# Substitutions in a minibinder against a putative bacterial nucleotidyltransferase

The binder covers a surface of a putative bacterial nucleotidyltransferase where exposed phenylalanines on short helices lie beside loops and strands. The starting design has 71 residues and presents two helices to this surface. All structures and outcomes here come from computational prediction, and none from a binding measurement.

Target sequence: MVEMYMIWITSDRIEPTMKVKNVKIPIAQIKELCQLYHINKFALFGSVLRDDFMPNSDIDVLVEFQVGYTPGFFKLHQIQEEISQLFDGRKIDLVTPKFLNYQIRDQILDEMEVCYVAKG

Starting binder sequence: NNKAKKKAEKRLRKAYKLEELMLKLIDTIDEYRDAVKNSDGSEEDAEILKQMLRLIIRLIQQIIEVLQSDQ

Backbone model:
Amino acid sequence: MVEMYMIWITSDRIEPTMKVKNVKIPIAQIKELCQLYHINKFALFGSVLRDDFMPNSDIDVLVEFQVGYTPGFFKLHQIQEEISQLFDGRKIDLVTPKFLNYQIRDQILDEMEVCYVAKG
Amino acid sequence: NNKAKKKAEKRLRKAYKLEELMLKLIDTIDEYRDAVKNSDGSEEDAEILKQMLRLIIRLIQQIIEVLQSDQ
């Protein structure tokens, strides 16, 4: 039943891209990347969601990896470059929950825009 | 006062960014050391080691940039 529901939602998505305030989100490509690297959650935060976003601003991305699939930082850097290609080569500041300062974590979680969540 | 508190919070966030970059640098250096130890001398392994060194250099450059942003 859950698999049929997920297939139905996936196959019936009318919007191949999602738009936040400042950028178009290539949802299908993000989903494929997340499935490839075992990413459970992909979210945008920071200036990309606000009016102070500049043409040369970095895009702040939060990802959460499936337990047991967290890469070393070199591989994480390679994934960051792959995400950059999905956003037309714009610089990506890729972070994980492990490296979030507790002082800013709640702010980021409160303001972030979730683009992908794995369904299990 | 509120102005002094906000200035202190900005310095703390900068210190956190430096710590984050230092942790990434240490992790990448450890990955590099392990890769050197396990290398079979192939051209493929040499290219991976070169890419790791380029990342290490970039992290050092980022740390320097953060330190200089107080200017």
């Amino acid at each position: 039943m859950v698999e049929m529901y997920m297939i139905w939602i996936t196959s019936d998505r009318i919007e191949p891209t999602m738009k936040v305030k400042n950028v178009k989100i290539p949802i299908a490509q993000i989903k494929e990347l997340c499935q490839l690297y075992h990413i459970n959650k992909f979210a945008l935060f920071g200036s990309v969601l606000r009016d102070d976003f500049m043409p040369n601003s970095d895009i702040d991305v939060l990802v959460e990896f499936q337990v047991g699939y967290t890469p070393g930082f070199f591989k994480l850097h390679q994934i960051q470059e792959e995400i950059s290609q999905l956003f037309d080569g714009r610089k990506i500041d890729l972070v994980t929950p492990k490296f979030l300062n507790y002082q800013i974590r709640d702010q980021i979680l409160d303001e972030m825009e979730v683009c992908y969540v794995a369904k299990g | 006062n509120n102005k002094a508190k906000k200035k202190a919070e900005k310095r703390l966030r900068k210190a956190y960014k430096l710590e984050e970059l230092m942790l990434k640098l240490i992790d990448t250096i450890d990955e590099y050391r392990d890769a050197v130890k396990n290398s079979d001398g192939s051209e493929e392994d040499a290219e991976i080691l070169k890419q790791m060194l380029r990342l290490i250099i970039r992290l050092i450059q980022q740390i320097i940039e953060v330190l200089q942003s107080d200017q």

Initially, helix 1 of the binder runs from target L100 and N101, past F99, to G72, F73 and F74. Helix 2 lies against target F73, F74 and H77. Each round is compared with the parent sequence, the best design up to that point. Substitutions always refer to the binder.

## Round 1: L59→E

L59→E is disfavored by the calculation. Binder L59, in helix 2, rests against target F73, whereas the variant has no reliably predicted binding mode. A carboxylate is probably a poor replacement for leucine beside an aromatic ring, where it would shed water without gaining a charged partner.

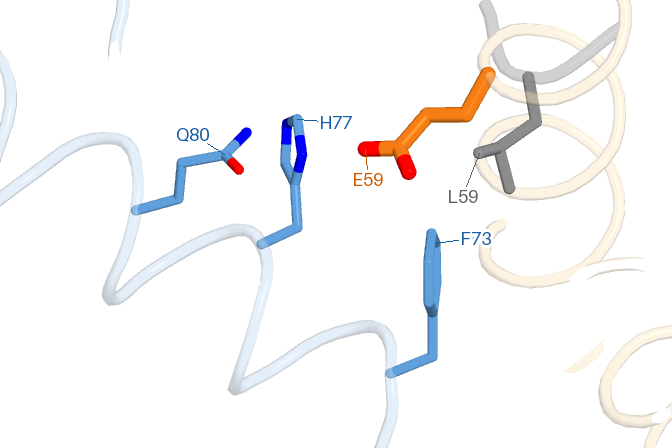
Binder L59→E beside target F73, H77 and Q80, with the old side chain in gray, the new one in orange and target residues in blue. Only one of the repeated predictions is pictured each time, with dashes for its possible hydrogen bonds; the text follows the consensus of the predictions, so the two can differ.

## Round 2: M52→V and L59→V

Together, M52→V and L59→V come out behind in the prediction. The original helix 2 side chains meet target F74 and F73, respectively, and the variant cannot be placed with confidence. Valine is hydrophobic but shorter and less suited to helices, so either reach or helix stability may suffer.

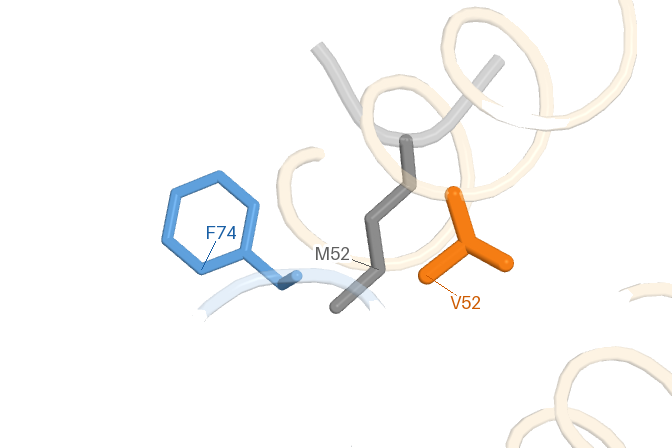
Binder M52→V with target F74.

## Round 3: R33→N

R33→N leaves the prediction essentially unchanged. Neither side chain at this helix 1 position holds a contact with the target, which is consistent with the charge being dispensable. The parent sequence keeps R33.

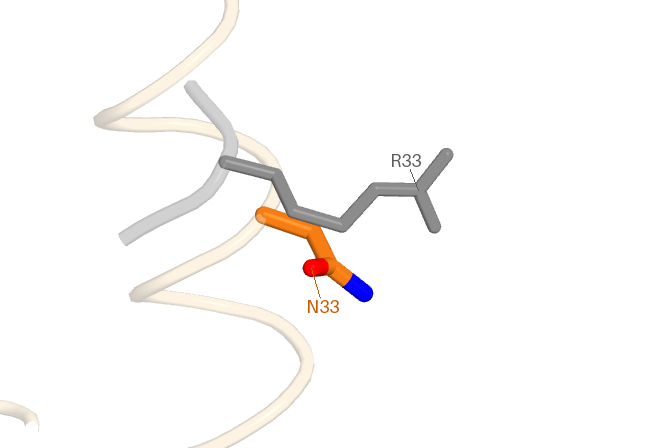
Binder R33→N, with no target residue near enough to draw.

## Round 4: Y16→R, L55→F and R58→W

The calculation disfavors the combination of Y16→R, L55→F and R58→W. In the parent sequence, Y16 lies against target L100 and N101, L55 sits among target F73, F74 and H77, and R58 hydrogen-bonds to that histidine. The variant's placement is uncertain. Losing the tyrosine or crowding helix 2 with larger rings could each be responsible.

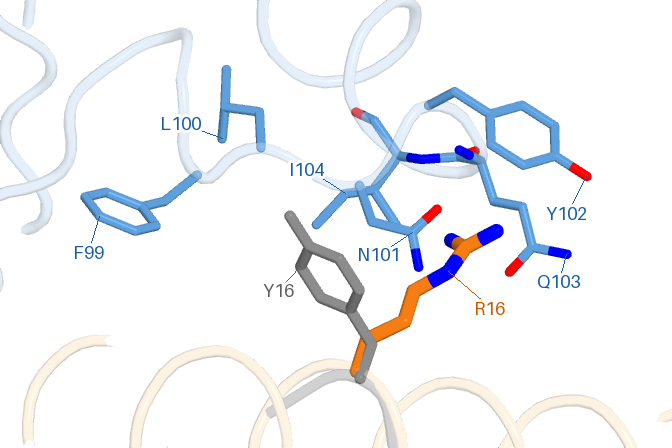
Binder Y16→R, laid onto the earlier design's pose, with target residues F99 through I104.

## Round 5: Y16→K

On its own, Y16→K comes out behind in the prediction. The helix 1 tyrosine's contact with target L100 and N101 gives way to a complex with no dependable arrangement. This suggests that the loop suits a broad ring better than a flexible, charged chain.

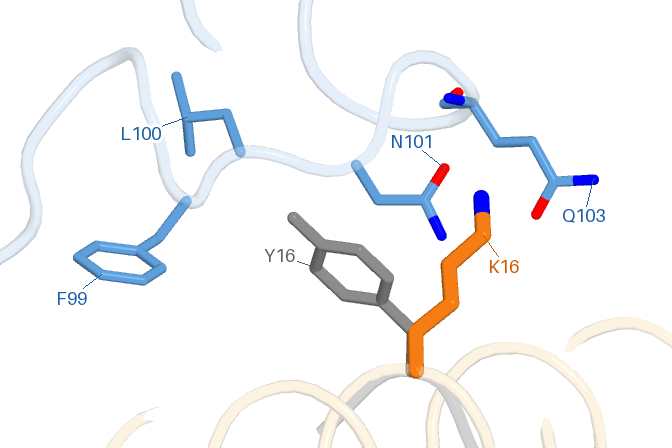
Binder Y16→K, laid onto the earlier design's pose, with target F99, L100, N101 and Q103.

## Round 6: L12→E, Y16→M and L59→D

The set L12→E, Y16→M and L59→D is disfavored by the calculation, and no trustworthy complex emerges. Binder L12 has no lasting target contact, but the other substitutions remove the ring beside target L100 and N101 and put an acid beside F73. Both echo earlier losses, although their separate effects are unresolved.

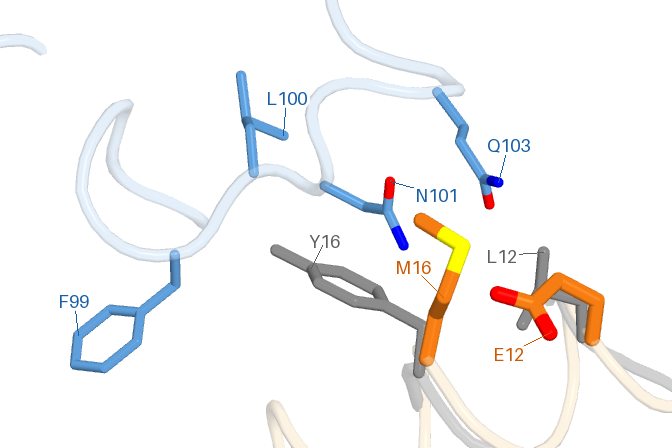
Binder Y16→M and L12→E, laid onto the earlier design's pose, with target F99, L100, N101 and Q103.

## Round 7: A4→E, E20→R and K24→R

A4→E, E20→R and K24→R come out ahead in the prediction. All lie in helix 1, where position 4 stays clear of the target. Binder E20 only grazes target V95 and F99, whereas R20 settles against both and forms a salt bridge with target D93. Binder R24 keeps the lysine's contact with target F73, adds F99, pairs with D93 and hydrogen-bonds to the L94 backbone.

Replacing an acid with a base near D93 plausibly helps, but no substitution is isolated here. All three enter the parent sequence.

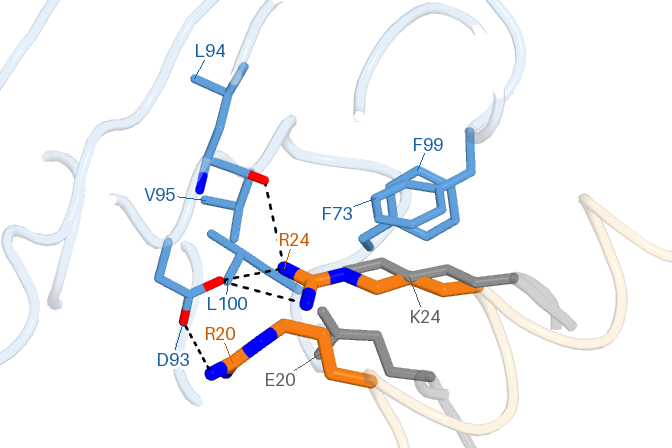
Binder K24→R and E20→R with target F73, D93, L94, V95, F99 and L100.

## Round 8: N1→S and R58→L

The calculation favors N1→S with R58→L, and both are carried forward. Position 1, at the binder's terminus, makes no steady contact before or after. In the current parent sequence, R58 no longer holds its initial hydrogen bond to target H77, and L58 merely brushes that residue. These contacts do not explain the gain.

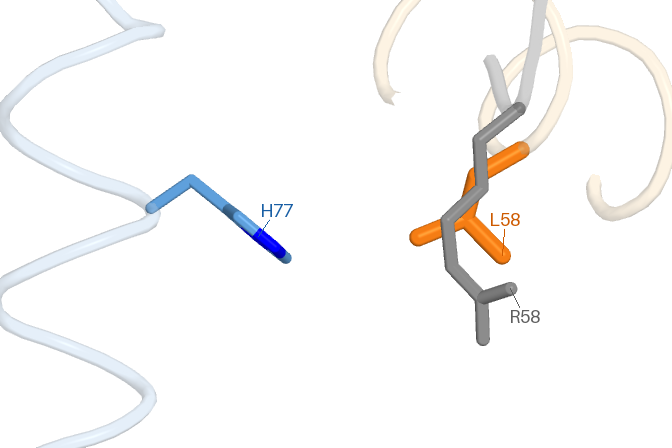
Binder R58→L with target H77.

## Round 9: L23→H, D27→E and I48→V

With L23→H, D27→E and I48→V, the design comes out behind in the prediction. Binder H23 retains the leucine's contact with target F99 and adds F73. Binder E27 touches F73 but lacks the aspartate's hydrogen bond to its backbone and the contact with F99. Position 48 stays at the fringe of target F74.

Elsewhere, binder E31 gains contact with target F73, while L55 and L59 lose it and R20 leaves F99. The substitutions may shift how both helices sit around these rings.

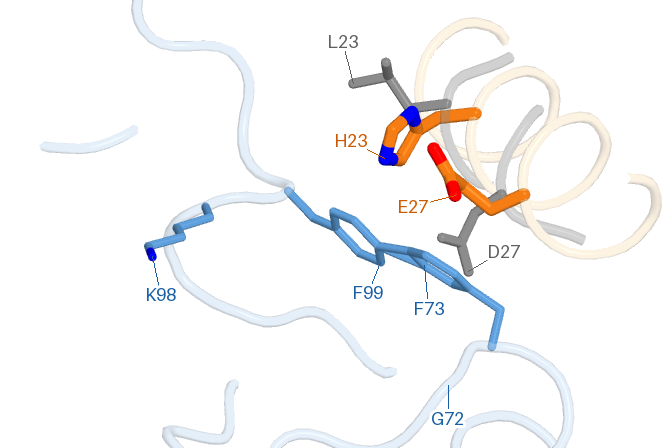
Binder D27→E and L23→H with target G72, F73, K98 and F99.

## Round 10: K17→N and E19→H

K17→N with E19→H is strongly disfavored by the calculation. In helix 1 of the parent sequence, K17 forms a salt bridge with target D93, and E19 lies against target N101 and hydrogen-bonds to it. The variant has no well-defined binding mode. Asparagine cannot supply the charge, and histidine may miss the hydrogen bond, so either could matter.

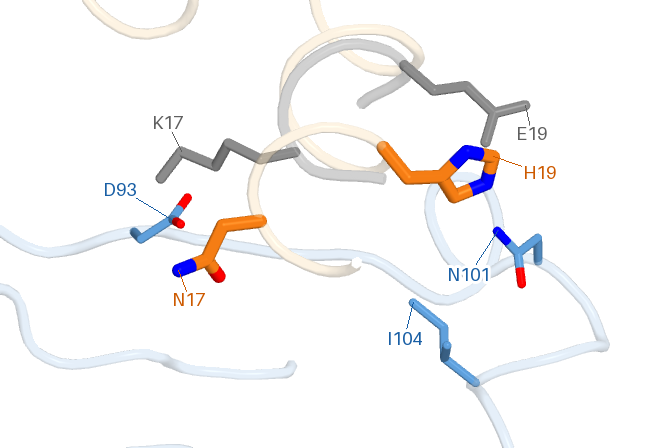
Binder E19→H and K17→N with target D93, N101 and I104.

## Round 11: R24→K

The reversion R24→K comes out ahead in the prediction and joins the parent sequence. Lysine preserves the arginine's contacts with target F73 and F99, the D93 salt bridge and the hydrogen bond to the L94 backbone. Elsewhere, binder R13 gains a salt bridge with target D52 and binder R20 with target D60, while Y16 loses a hydrogen bond to target Q103.

The smaller charged group may let helix 1 settle closer to these acids. The result also suggests that arginine at position 24 was not the source of the round 7 gain.

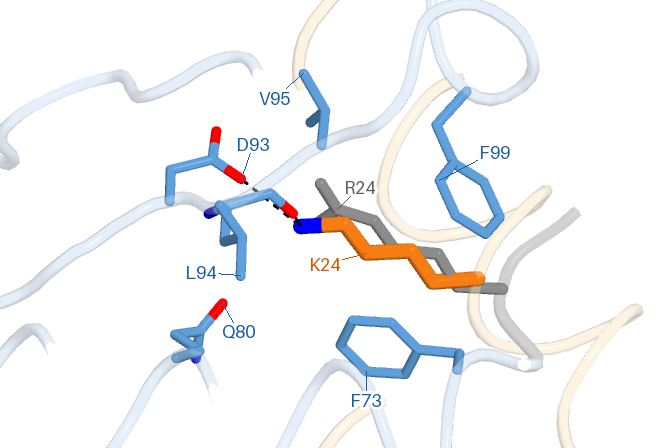
Binder R24→K with target F73, Q80, D93, L94, V95 and F99.

## Round 12: E31→D and L67→A

E31→D and L67→A fall far behind in the prediction. Binder E31 lies against target G72 and hydrogen-bonds to the backbone of F73 and F74, whereas D31 only rests on F73. Binder K24 and D27 also lose their hold on F73, and new contacts from K17, R20 and T28 to target D60, V95 and F73, respectively, do not compensate.

Aspartate is probably too short to cap the target helix as glutamate does. Position 67 has no steady target contact, but alanine there could weaken the binder's fold.

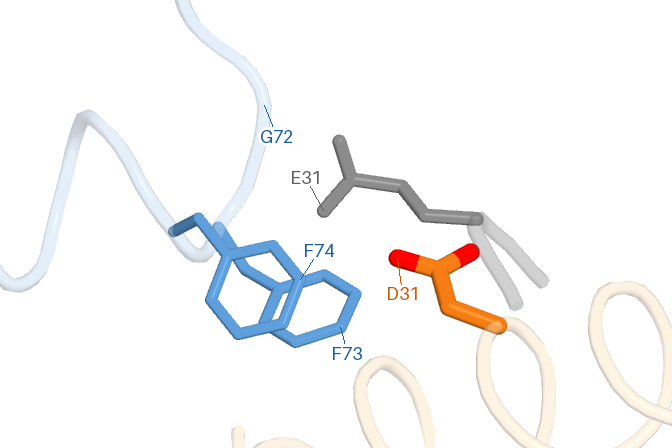
Binder E31→D with target G72, F73 and F74.

## Round 13: K24→L

The calculation strongly disfavors K24→L, and the binder's position becomes uncertain. Leucine could in principle meet target F73 and F99, but it cannot reproduce the lysine's bonds to D93 and the L94 backbone. The site appears to need a long chain ending in a positive charge, which both lysine and arginine provide.

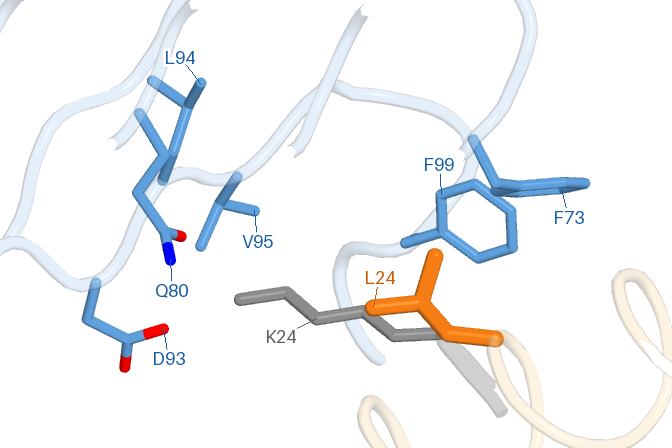
Binder K24→L with target F73, Q80, D93, L94, V95 and F99.

## Round 14: I48→L

For I48→L, the prediction is about level with the parent sequence. Leucine at this helix 2 position makes fuller contact with target F74 than the isoleucine's glancing one. The extra contact brings no evident benefit, and I48 stays.

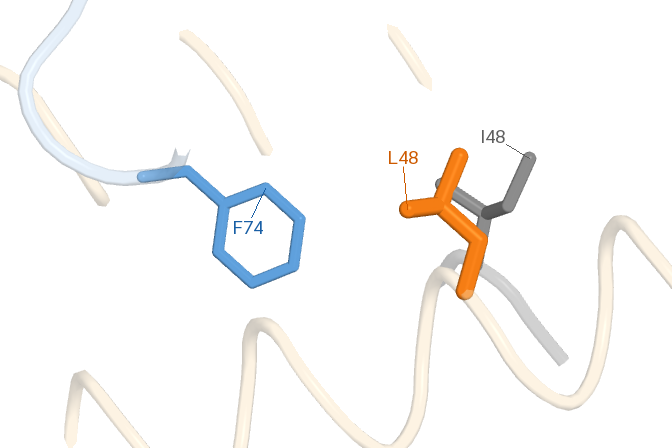
Binder I48→L with target F74.

## Round 15: E31→A and Q51→G

E31→A combined with Q51→G comes out far behind in the prediction, with no reliable docking arrangement. Alanine cannot accept the hydrogen bonds from the backbone of target F73 and F74. Glycine removes the side chain lying against F74 and may also loosen helix 2. Either loss could undermine this end of the interface.

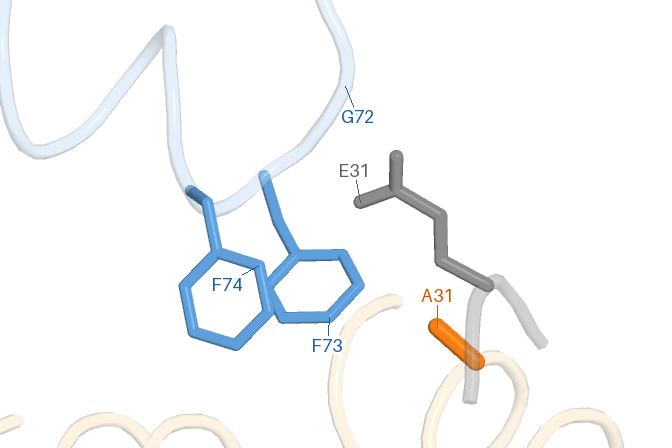
Binder E31→A with target G72, F73 and F74.

## Round 16: M52→I

M52→I is disfavored by the calculation. Isoleucine still meets target F74, and binder E31 gains contact with that ring, so lost contacts do not account for the result. Both isoleucine and the valine of round 2 branch close to the backbone, and flexible methionine may fit this helical position better.

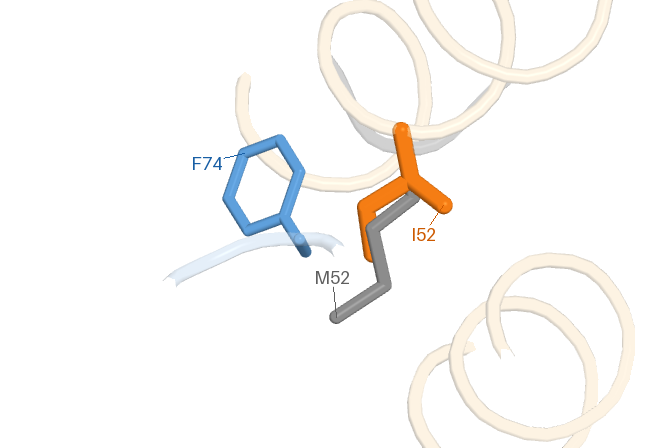
Binder M52→I with target F74.

## Round 17: I57→A

The calculation is largely indifferent to I57→A. This helix 2 position has no persistent target contact with either side chain, so its size appears to matter little to the interface. The substitution is not retained.

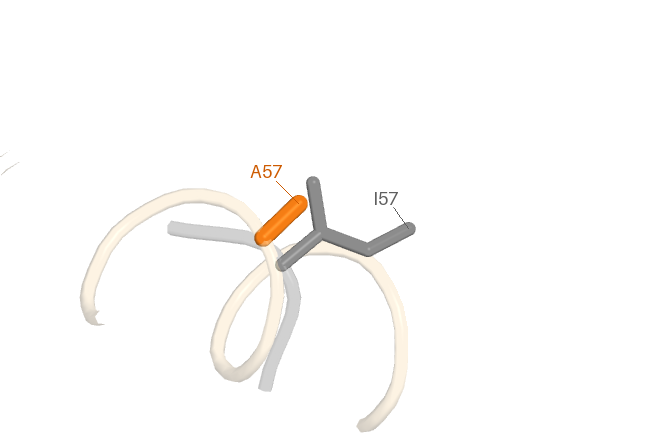
Binder I57→A, with no target residue within drawing range.

## Round 18: Y16→N, D27→A and E31→D

Y16→N, D27→A and E31→D are together strongly disfavored by the calculation. Binder Y16 now lies against target N101 and I104, and asparagine keeps only I104. Alanine forfeits everything D27 provides: a hydrogen bond to the target F73 backbone, contact with F73 and F99, and a salt bridge with K98.

Binder D31 still bonds to the F73 backbone but loses G72 and F74, and binder K17 gains a salt bridge with target D93. With several helix 1 anchors shortened at once, the loss cannot be assigned to one.

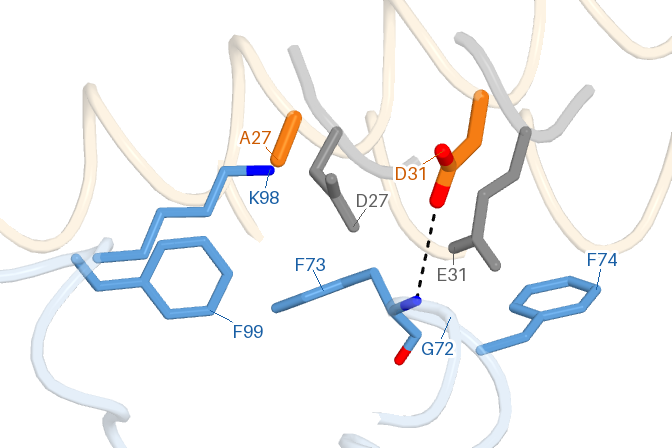
Binder D27→A and E31→D with target G72, F73, F74, K98 and F99.

## Round 19: D45→S

D45→S makes no appreciable difference to the prediction. Neither residue at this helix 2 position engages the target steadily, which probably explains the tolerance. The parent sequence keeps D45.

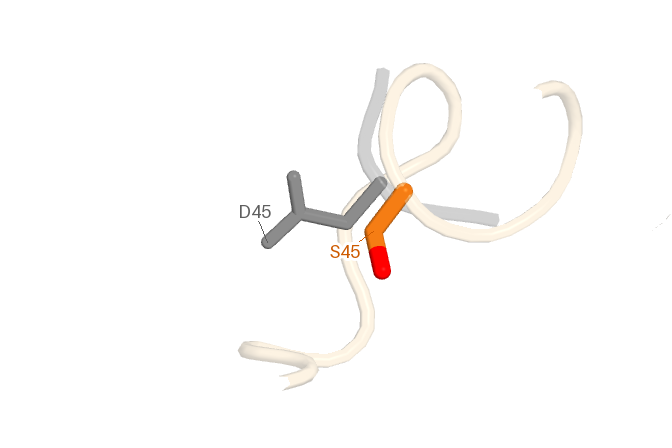
Binder D45→S, with no target residue close enough to show.

## The final design

The best design is the one from round 11. It carries N1→S, A4→E, E20→R and R58→L, with position 24 restored to lysine. It comes out far ahead of the starting design, and its interface is predicted with confidence.

Final binder sequence: SNKEKKKAEKRLRKAYKLERLMLKLIDTIDEYRDAVKNSDGSEEDAEILKQMLRLIILLIQQIIEVLQSDQ

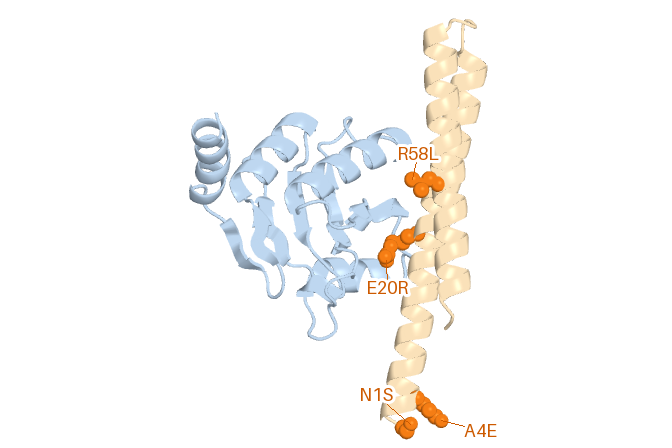
The final complex, with the target in pale blue, the binder in pale orange and side chains that differ from the start as orange spheres.

## What the predictions favor against this target

The predictions favor nonpolar cover for the target's exposed phenylalanines. Binder L23 meets F99, L55 and L59 meet F73, and Q51, M52 and L55 surround F74. Methionine is preferred to isoleucine at position 52, and an acid at position 59 is best avoided. At position 16, tyrosine lies against target N101 and I104, and every variant replacing it falls behind, although only lysine is tested alone.

Along helix 1, the favored design presents positive side chains to target acids: R13 to D52, K17 to D58, R20 to D60 and D93, and K24 to D93. Position 24 has the most direct evidence, with lysine ahead of arginine and far ahead of leucine.

The binder's own acids supply the other polar anchors. D27 bonds to the target F73 backbone and K98, E31 to the F73 and F74 backbone, and E19 to N101. Variants that alter their length or chemistry are disfavored, though always alongside other substitutions. By contrast, the changes tested at binder positions 33, 45 and 57, and leucine at 48, have little predicted effect.